Substitutions in an antibody Fv against a DUF4325 domain-containing protein

The starting design is an antibody Fv modelled against a DUF4325 domain-containing protein from Bacillales, where it sits across a helix, a short strand and the adjoining loops. Every structure and binding outcome here is computed, not measured. Residues are numbered sequentially along each chain.

Target sequence: MKISVKKVIDSNIAVSASKGELLFKEVSNALLQNDYVELDFSEITDLTTAFLNVAIGHLYKNFSSEELNEKLKLLNLDELDMYLVTQVIQRVKKNEEEEEEFKQLIKEVLDDGESSSY

Starting design: VH: QVQLQESGPGLVKPSQTLSLTCSFSGFSIDDDATVAGWIRQPSGKGLEWLAHIFWDDYTAYNPSLKSRLTISKDTSKNQVSLKITSVTAADTAVYFCAHQDVEDKKKDYWGQGTLVTVSS VL: DIQMTQSTSSLSASVGDRVTITCRASQSISSYLNWYQQKPGKAVKLLIYYASNLASGVPSRFSGSGSGTDYTLTISSLQQEDFATYFCQQRLTLPYTFGQGTKLEIK

In silico complex, binder last:
């Protein structure tokens, strides 16, 4: 399944989180139906981390890296934009590792029955 | 008010190391999405991209010259430097520094260039 | 490496003329193409990015078009200050490569 980013967000400009949410929903729906997804970035002239964090980064909260590596491909990005995507993905994966470590620590404290939460 | 200024030795002897510096004003080379790079132009010839360095210190080099190139930055001086080892007459060119922004493609600024001649 | 070819190295024209300069990539570059203007002793100036978008401060007489491997810079009514050398550059992948340049001269 080929998804045009420009058509989904109705713009050449992929800079906002709200536009990112539109793309995230479209890709998530396709992946939930077991489709292989090709995201086509043709005609996108501006691309920011604010957009990518939502559109791409949030996928890693709902789908495994192995599934996304197999089923999701990004097309027609230049090398600088692809580097930006890579940084967004790496940051999300690192944050999830740190979050799981924190949750395990809190669970150990709560098993003692006396901790407070923030 | 973005300004870029190249500084170089003018004349370098064969086999020596060529060192160039670019001073930036109007922005910081550590600002998010900032890229700084080097391009050269031999007399009467085309432009050749050499290297760039990112705000997070990621670097990339032209593969044809990679073994001889080193790009670095000095954030405290807001400067980017390029070294080319083992120079020959083929390295004689005008050297430009440039600034780009990964998130804003219309930000693409060049210096006026500095001539470096490799000669005995 | 992606080769960029500007088949015309020199072009003569008069003020008021419509001028087109062409650039061809050795493979598709998906419109990741910039046009630059170079005058002796001056900083190189970005004119067009992503094949067709005008950079800030560039007069509207400049336009870019094309896709895939074939790209064109157009100056709709040539002005005295437009006599310069024009380079295309592909921005899809490293190393970034430039056309050989087209020098626009007064007729």
């Amino acid at each position: 399944m080929k998804i045009s980013v420009k058509k989904v967000i109705d713009s050449n400009i992929a800079v906002s989180a709200s536009k990112g949410e539109l793309l995230f929903k479209e890709v998530s729906n396709a992946l939930l139906q077991n489709d292989y997804v090709e995201l086509d970035f043709s005609e996108i002239t501006d691309l920011t981390t604010a957009f990518l964090n939502v559109a791409i980064g949030h996928l890693y909260k709902n789908f495994s890296s192995e599934e996304l590596n197999e089923k999701l491909k990004l097309l027609n990005l230049d090398e600088l934009d692809m580097y930006l995507v890579t940084q967004v993905i790496q940051r999300v994966k690192k944050n999830e590792e740190e979050e799981e470590e924190f949750k395990q620590l809190i669970k150990e404290v709560l098993d003692d029955g006396e901790s407070s939460s923030y | 008010q973005v300004q870029l200024q190249e500084s170089g030795p003018g004349l370098v002897k064969p086999s020596q190391t060529l060192s160039l510096t670019c001073s930036f004003s109007g922005f910081s080379i550590d600002d998010d999405a900032t890229v700084a790079g080097w391009i050269r132009q031999p007399s009467g010839k085309g432009l050749e991209w050499l290297a760039h360095i990112f705000w997070d210190d990621y670097t990339a080099y032209n593969p044809s010259l990679k073994s001889r190139l080193t790009i670095s930055k000095d954030t405290s001086k807001n400067q980017v430097s390029l070294k080319i080892t083992s120079v020959t007459a083929a390295d004689t060119a005008v050297y430009f520094c440039a600034h780009q922004d990964v998130e804003d493609k219309k930000k693409d600024y060049w210096g006026q260039g500095t001539l470096v001649t490799v000669s005995s | 490496d992606i080769q960029m070819t500007q088949s015309t190295s020199s072009l003569s024209a008069s003020v008021g003329d419509r001028v087109t300069i062409t650039c061809r990539a050795s493979q598709s570059i998906s419109s990741y193409l910039n046009w630059y203007q170079q005058k002796p002793g001056k900083a190189v100036k970005l004119l067009i990015y992503y094949a067709s978008n005008l950079a800030s401060g560039v007069p509207s007489r400049f336009s870019g078009s094309g896709s895939g491997t074939d790209y064109t810079l157009t100056i709709s009514s040539l002005q005295q200050e437009d006599f310069a050398t024009y380079f295309c550059q592909q921005r899809l992948t490293l190393p970034y490569t430039f056309g050989q340049g087209t020098k626009l001269e007064i007729k």

Heavy-chain Phe54, Trp55, Asp56 and Tyr58 in CDR-H2 gather around Tyr83 on the target helix. CDR-H3 reaches target Leu80 and Leu84, the polar Thr48 and Thr49, and the acidic Asp78 and Asp81. The light chain covers target Glu43, Thr45 and the stretch from Asn76 to Glu79.

In silico, light-chain L92S lowers affinity relative to the starting design. Leu92 in CDR-L3 makes a backbone-to-backbone hydrogen bond with target Glu79. Serine could in principle keep that bond, but the variant cannot be placed reliably, so the contacts leave the loss unexplained.

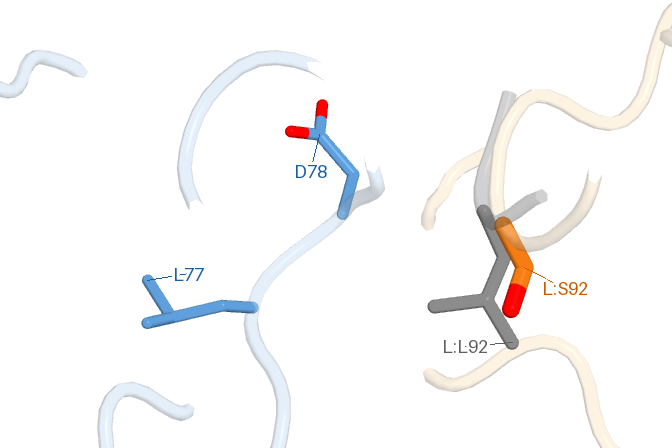
Light-chain L92S laid onto the earlier pose near target Leu77 and Asp78, with the old side chain gray, the new one orange and the target blue. Dashes in these pictures mark polar contacts in a single prediction; the discussion ignores those that don't recur across predictions.

Light-chain Y49K/T93K sends predicted binding sharply downward. Framework Tyr49 only grazes target Asp46, while Thr93 in CDR-L3 hydrogen-bonds to target Glu79. Lysines might seem suited to these acidic partners, yet no dependable complex emerges, and either substitution could be responsible.

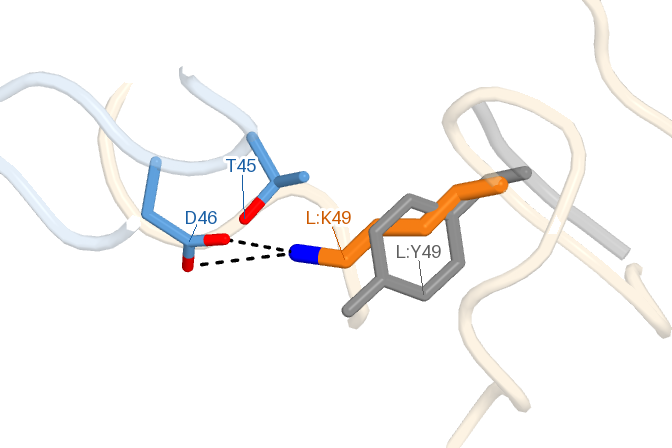
Light-chain Y49K beside target Thr45 and Asp46.

Heavy-chain V102W/E103T is computed to be strongly destabilizing for binding. In CDR-H3, Val102 rests against target Leu80 and Leu84, and Glu103 lies on target Thr48 and hydrogen-bonds to Thr49. The variant's placement is uncertain. Tryptophan may be too bulky or threonine too short, but their effects cannot be separated.

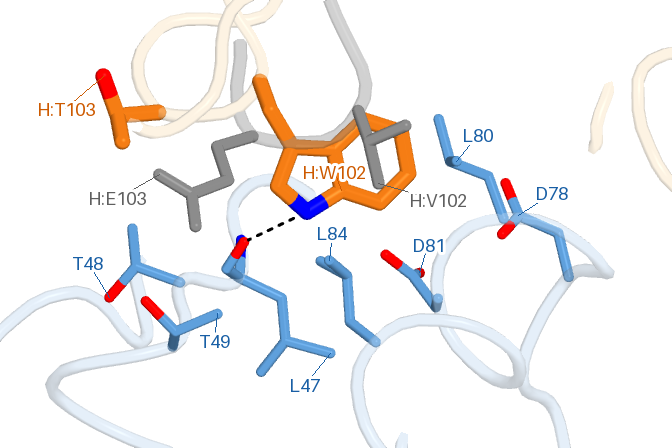
Heavy-chain V102W/E103T among target residues including Thr48, Thr49, Leu80 and Leu84.

With light-chain L92I, the binder is expected to bind about as tightly as the starting design, and Leu92 stays. Isoleucine keeps the backbone hydrogen bond to target Glu79. Since serine fares worse, a sizeable hydrophobic side chain may help hold this loop in shape.

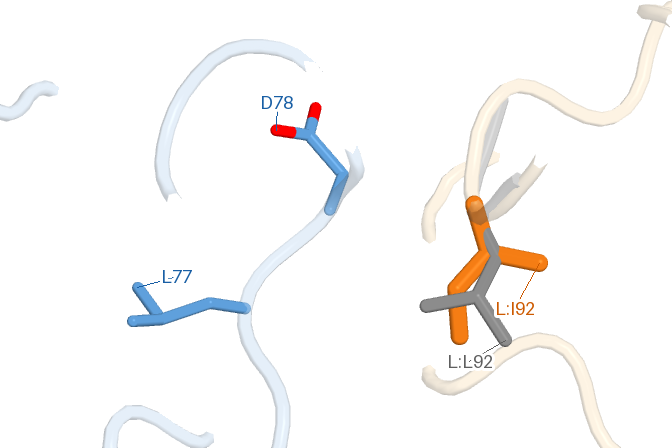
Light-chain L92I near target Leu77 and Asp78.

Heavy-chain K105E appears highly detrimental to predicted binding. Lys105 in CDR-H3 forms salt bridges with target Asp78 and Asp81, whereas the glutamate variant finds no convincing fit. Reversing the charge probably turns attraction to this acidic patch into repulsion.

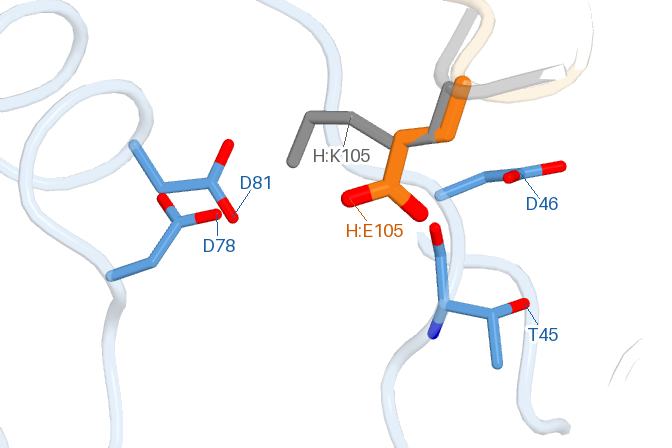
Heavy-chain K105E laid onto the earlier pose, with target Thr45, Asp46, Asp78 and Asp81.

For heavy-chain Y58I with light-chain S30N, computed affinity is on par with the starting design, and neither substitution is kept. Isoleucine leans on target Tyr83 as tyrosine does. In CDR-L1, the hydrogen bond from Ser30 to target Asn76 gives way to a glancing contact. Elsewhere, heavy-chain Glu103 meets target Leu84 and light-chain Asn53 hydrogen-bonds to target Thr45, so gains and losses may cancel.

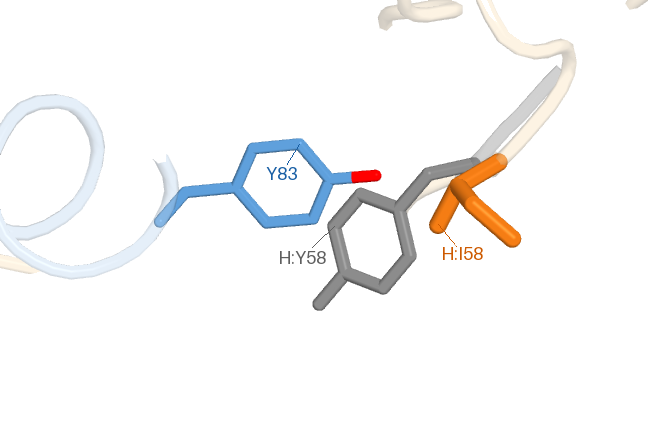
Heavy-chain Y58I beside target Tyr83.

Heavy-chain F54W moves predicted binding steeply downward. Phe54 nestles against target Leu80 and Tyr83, and with tryptophan there the complex cannot be modelled with confidence. The larger ring system may not fit against this face of the helix.

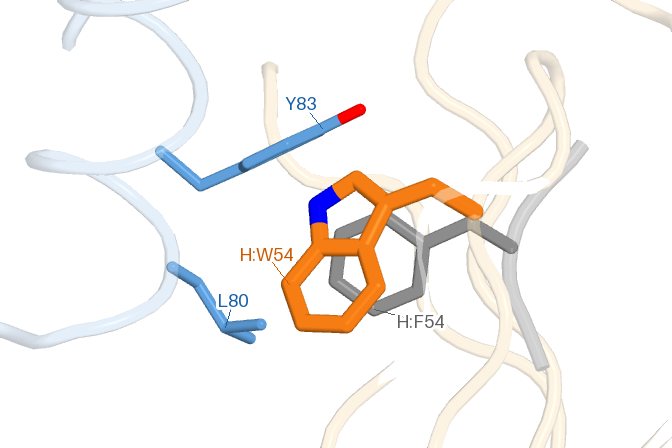
Heavy-chain F54W beside target Leu80 and Tyr83.

Heavy-chain Y58K is predicted to stabilize binding and gives the best design so far. Lysine keeps the contact with target Tyr83, plausibly laying its aliphatic stem or positive charge against the ring. Heavy-chain Trp55 gains contact with target Leu84, while heavy-chain Lys105 loses its salt bridge to target Asp78. The charge may suit this acidic target, although no new salt bridge appears.

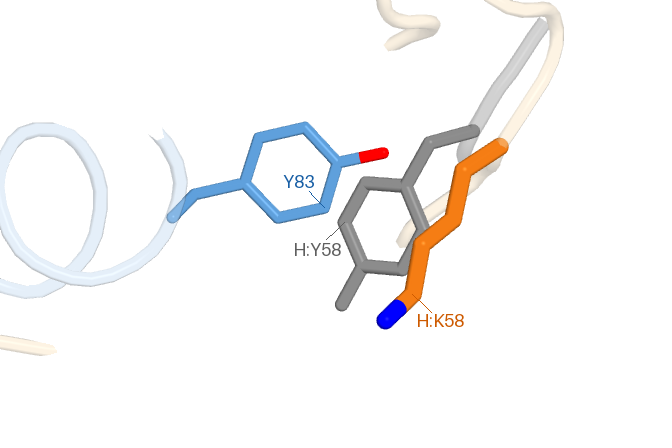
Heavy-chain Y58K beside target Tyr83.

With light-chain S30F/Y49S added, the binder is expected to bind less tightly than with heavy-chain Y58K alone. Light-chain position 30 only brushes target Asn76, whether serine or phenylalanine, and Ser49 gives up the tyrosine's faint contact with target Thr45 and Asp46. These small changes do not clearly explain the decline or single out either substitution.

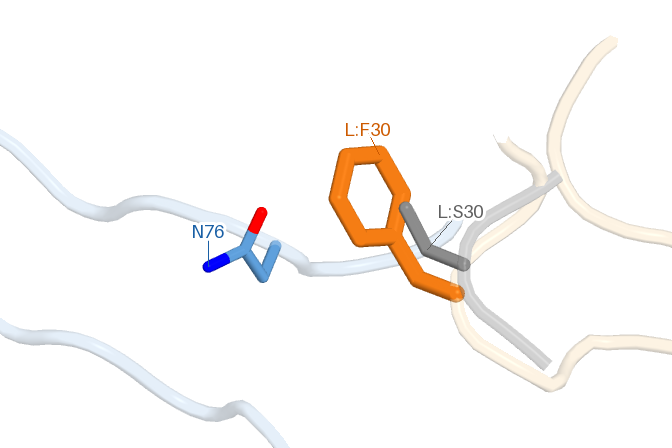
Light-chain S30F near target Asn76.

Heavy-chain F54L appears beneficial to modelled binding and joins Y58K in the best design so far. Leucine touches target Leu80 and Tyr83 just as phenylalanine does, and light-chain Asn53 now settles against target Thr45. Taken with the tryptophan result, this suggests a snug hydrophobic site that prefers a compact side chain.

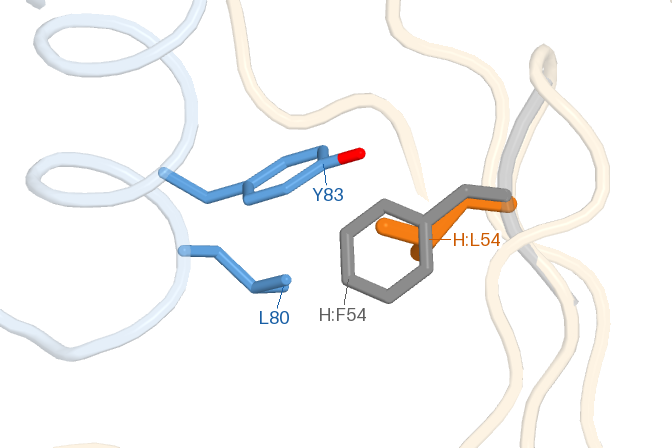
Heavy-chain F54L beside target Leu80 and Tyr83.

In silico, the affinity of heavy-chain K105R falls far below that of the best design so far. Lys105 at this stage pairs with target Asp81, and the arginine variant has no trustworthy placement despite keeping the charge. As glutamate also fares badly, the site seems to need lysine's slim shape as well as its charge.

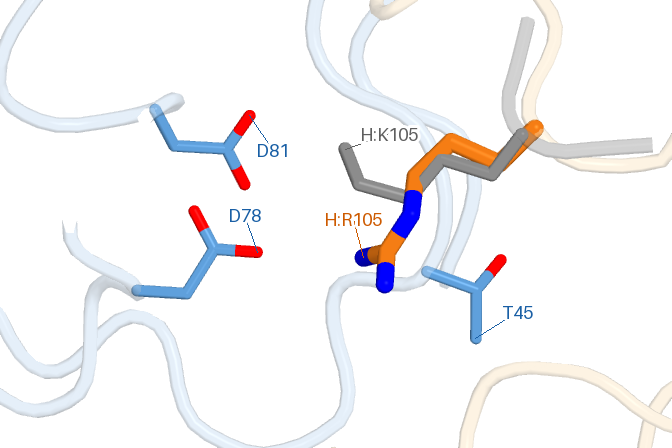
Heavy-chain K105R laid onto the earlier pose, with target Thr45, Asp78 and Asp81.

Heavy-chain W55P takes predicted binding a long way down. Trp55 spreads over target Tyr83, Leu84 and Gln87 and hydrogen-bonds to Gln87, whereas proline reaches only Tyr83. Its neighbors suffer too: Leu54 leaves target Leu80, and Asp56 loses its hydrogen bonds to target Tyr83 and Gln87, suggesting that proline distorts CDR-H2. New contacts from heavy-chain Val35 and Val102 and light-chain Tyr49 do not compensate.

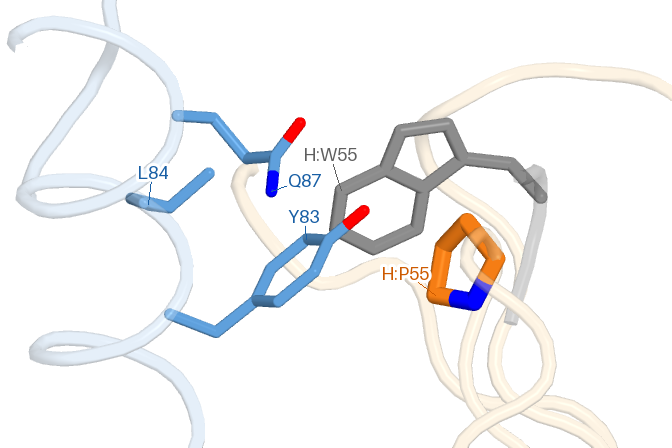
Heavy-chain W55P with target Tyr83, Leu84 and Gln87.

Heavy-chain D32E/A33V is computed to be stabilizing for binding and is carried forward with F54L/Y58K. In CDR-H1, position 32 makes no lasting target contact before or after, while Val33, unlike alanine, just reaches target Leu84. Heavy-chain Val35 and Trp55 now meet target Leu80, and heavy-chain Lys105 adds a backbone hydrogen bond to target Asp46. The benefit may come indirectly from better-seated loops, and neither substitution can be credited alone.

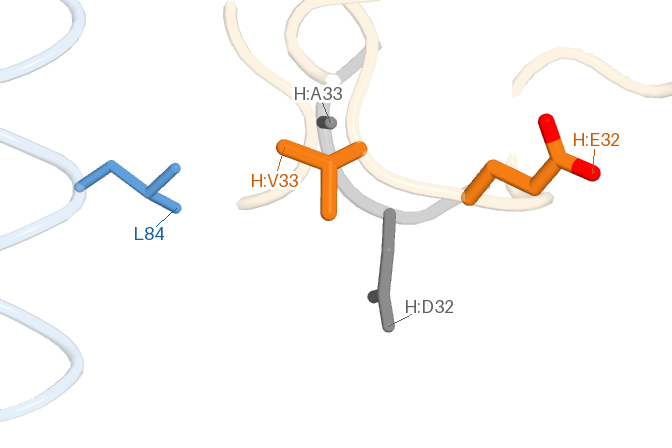
Heavy-chain D32E/A33V with target Leu84.

With heavy-chain D56N, the binder is expected to bind much less tightly than the best design so far. Asp56 lies against target Tyr83 and hydrogen-bonds to it and to Gln87, but asparagine merely skims Gln87. Heavy-chain Trp55 also loses target Leu80, and heavy-chain Lys105 loses its bond to target Asp46. Aspartate and asparagine are nearly the same size, so the carboxylate's strength as a hydrogen-bond acceptor is the likely difference.

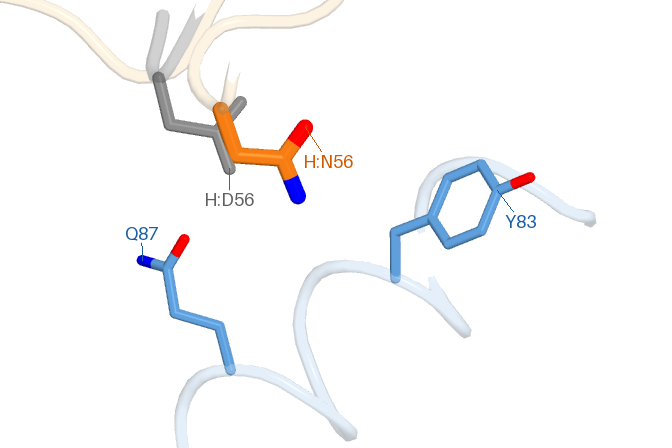
Heavy-chain D56N with target Tyr83 and Gln87.

The best design overall carries heavy-chain D32E/A33V/F54L/Y58K and an unchanged light chain. It is predicted to bind far better than the starting design, with a confidently modelled interface.

Final design: VH: QVQLQESGPGLVKPSQTLSLTCSFSGFSIDDEVTVAGWIRQPSGKGLEWLAHILWDDKTAYNPSLKSRLTISKDTSKNQVSLKITSVTAADTAVYFCAHQDVEDKKKDYWGQGTLVTVSS VL: DIQMTQSTSSLSASVGDRVTITCRASQSISSYLNWYQQKPGKAVKLLIYYASNLASGVPSRFSGSGSGTDYTLTISSLQQEDFATYFCQQRLTLPYTFGQGTKLEIK

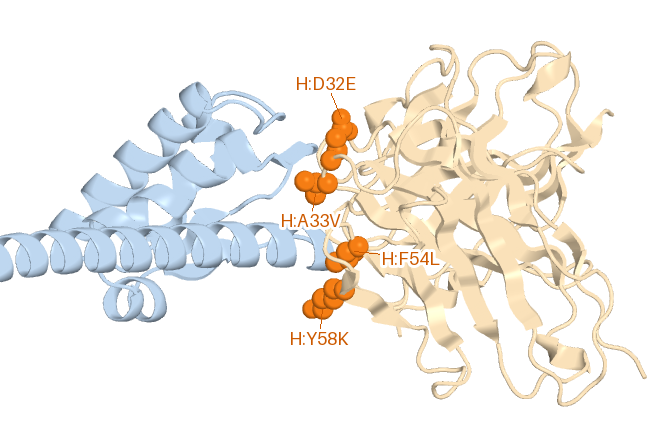
The whole final complex, with the target pale blue, the binder pale orange and the side chains that differ from the start as orange spheres.

The predictions favor a binder that fits CDR-H2 closely around target Leu80, Tyr83, Leu84 and Gln87. On the heavy chain, that means a compact hydrophobic leucine at 54, a broad tryptophan at 55, a hydrogen-bonding aspartate at 56 and a lysine at 58, with the Glu32 and Val33 pair in support. They also favor keeping heavy-chain Val102 against target Leu80, Glu103 at target Thr48 and Thr49, and Lys105 paired with target Asp81.

On the light chain, Tyr32 covers target Asn76 to Asp78, while Tyr49, Tyr50 and Asn53 meet the target's stretch from Glu43 to Asp46. Light-chain positions 92 to 94 hold target Glu79, with leucine or isoleucine preferred to serine at 92. The predictions argue against heavy-chain tryptophan at 54, proline at 55, asparagine at 56, and glutamate or arginine at 105. Heavy-chain V102W/E103T and light-chain Y49K/T93K and S30F/Y49S are disfavored as pairs. Although the site is acidic, positive charge alone does not seem to be enough: the side chain also has to fit.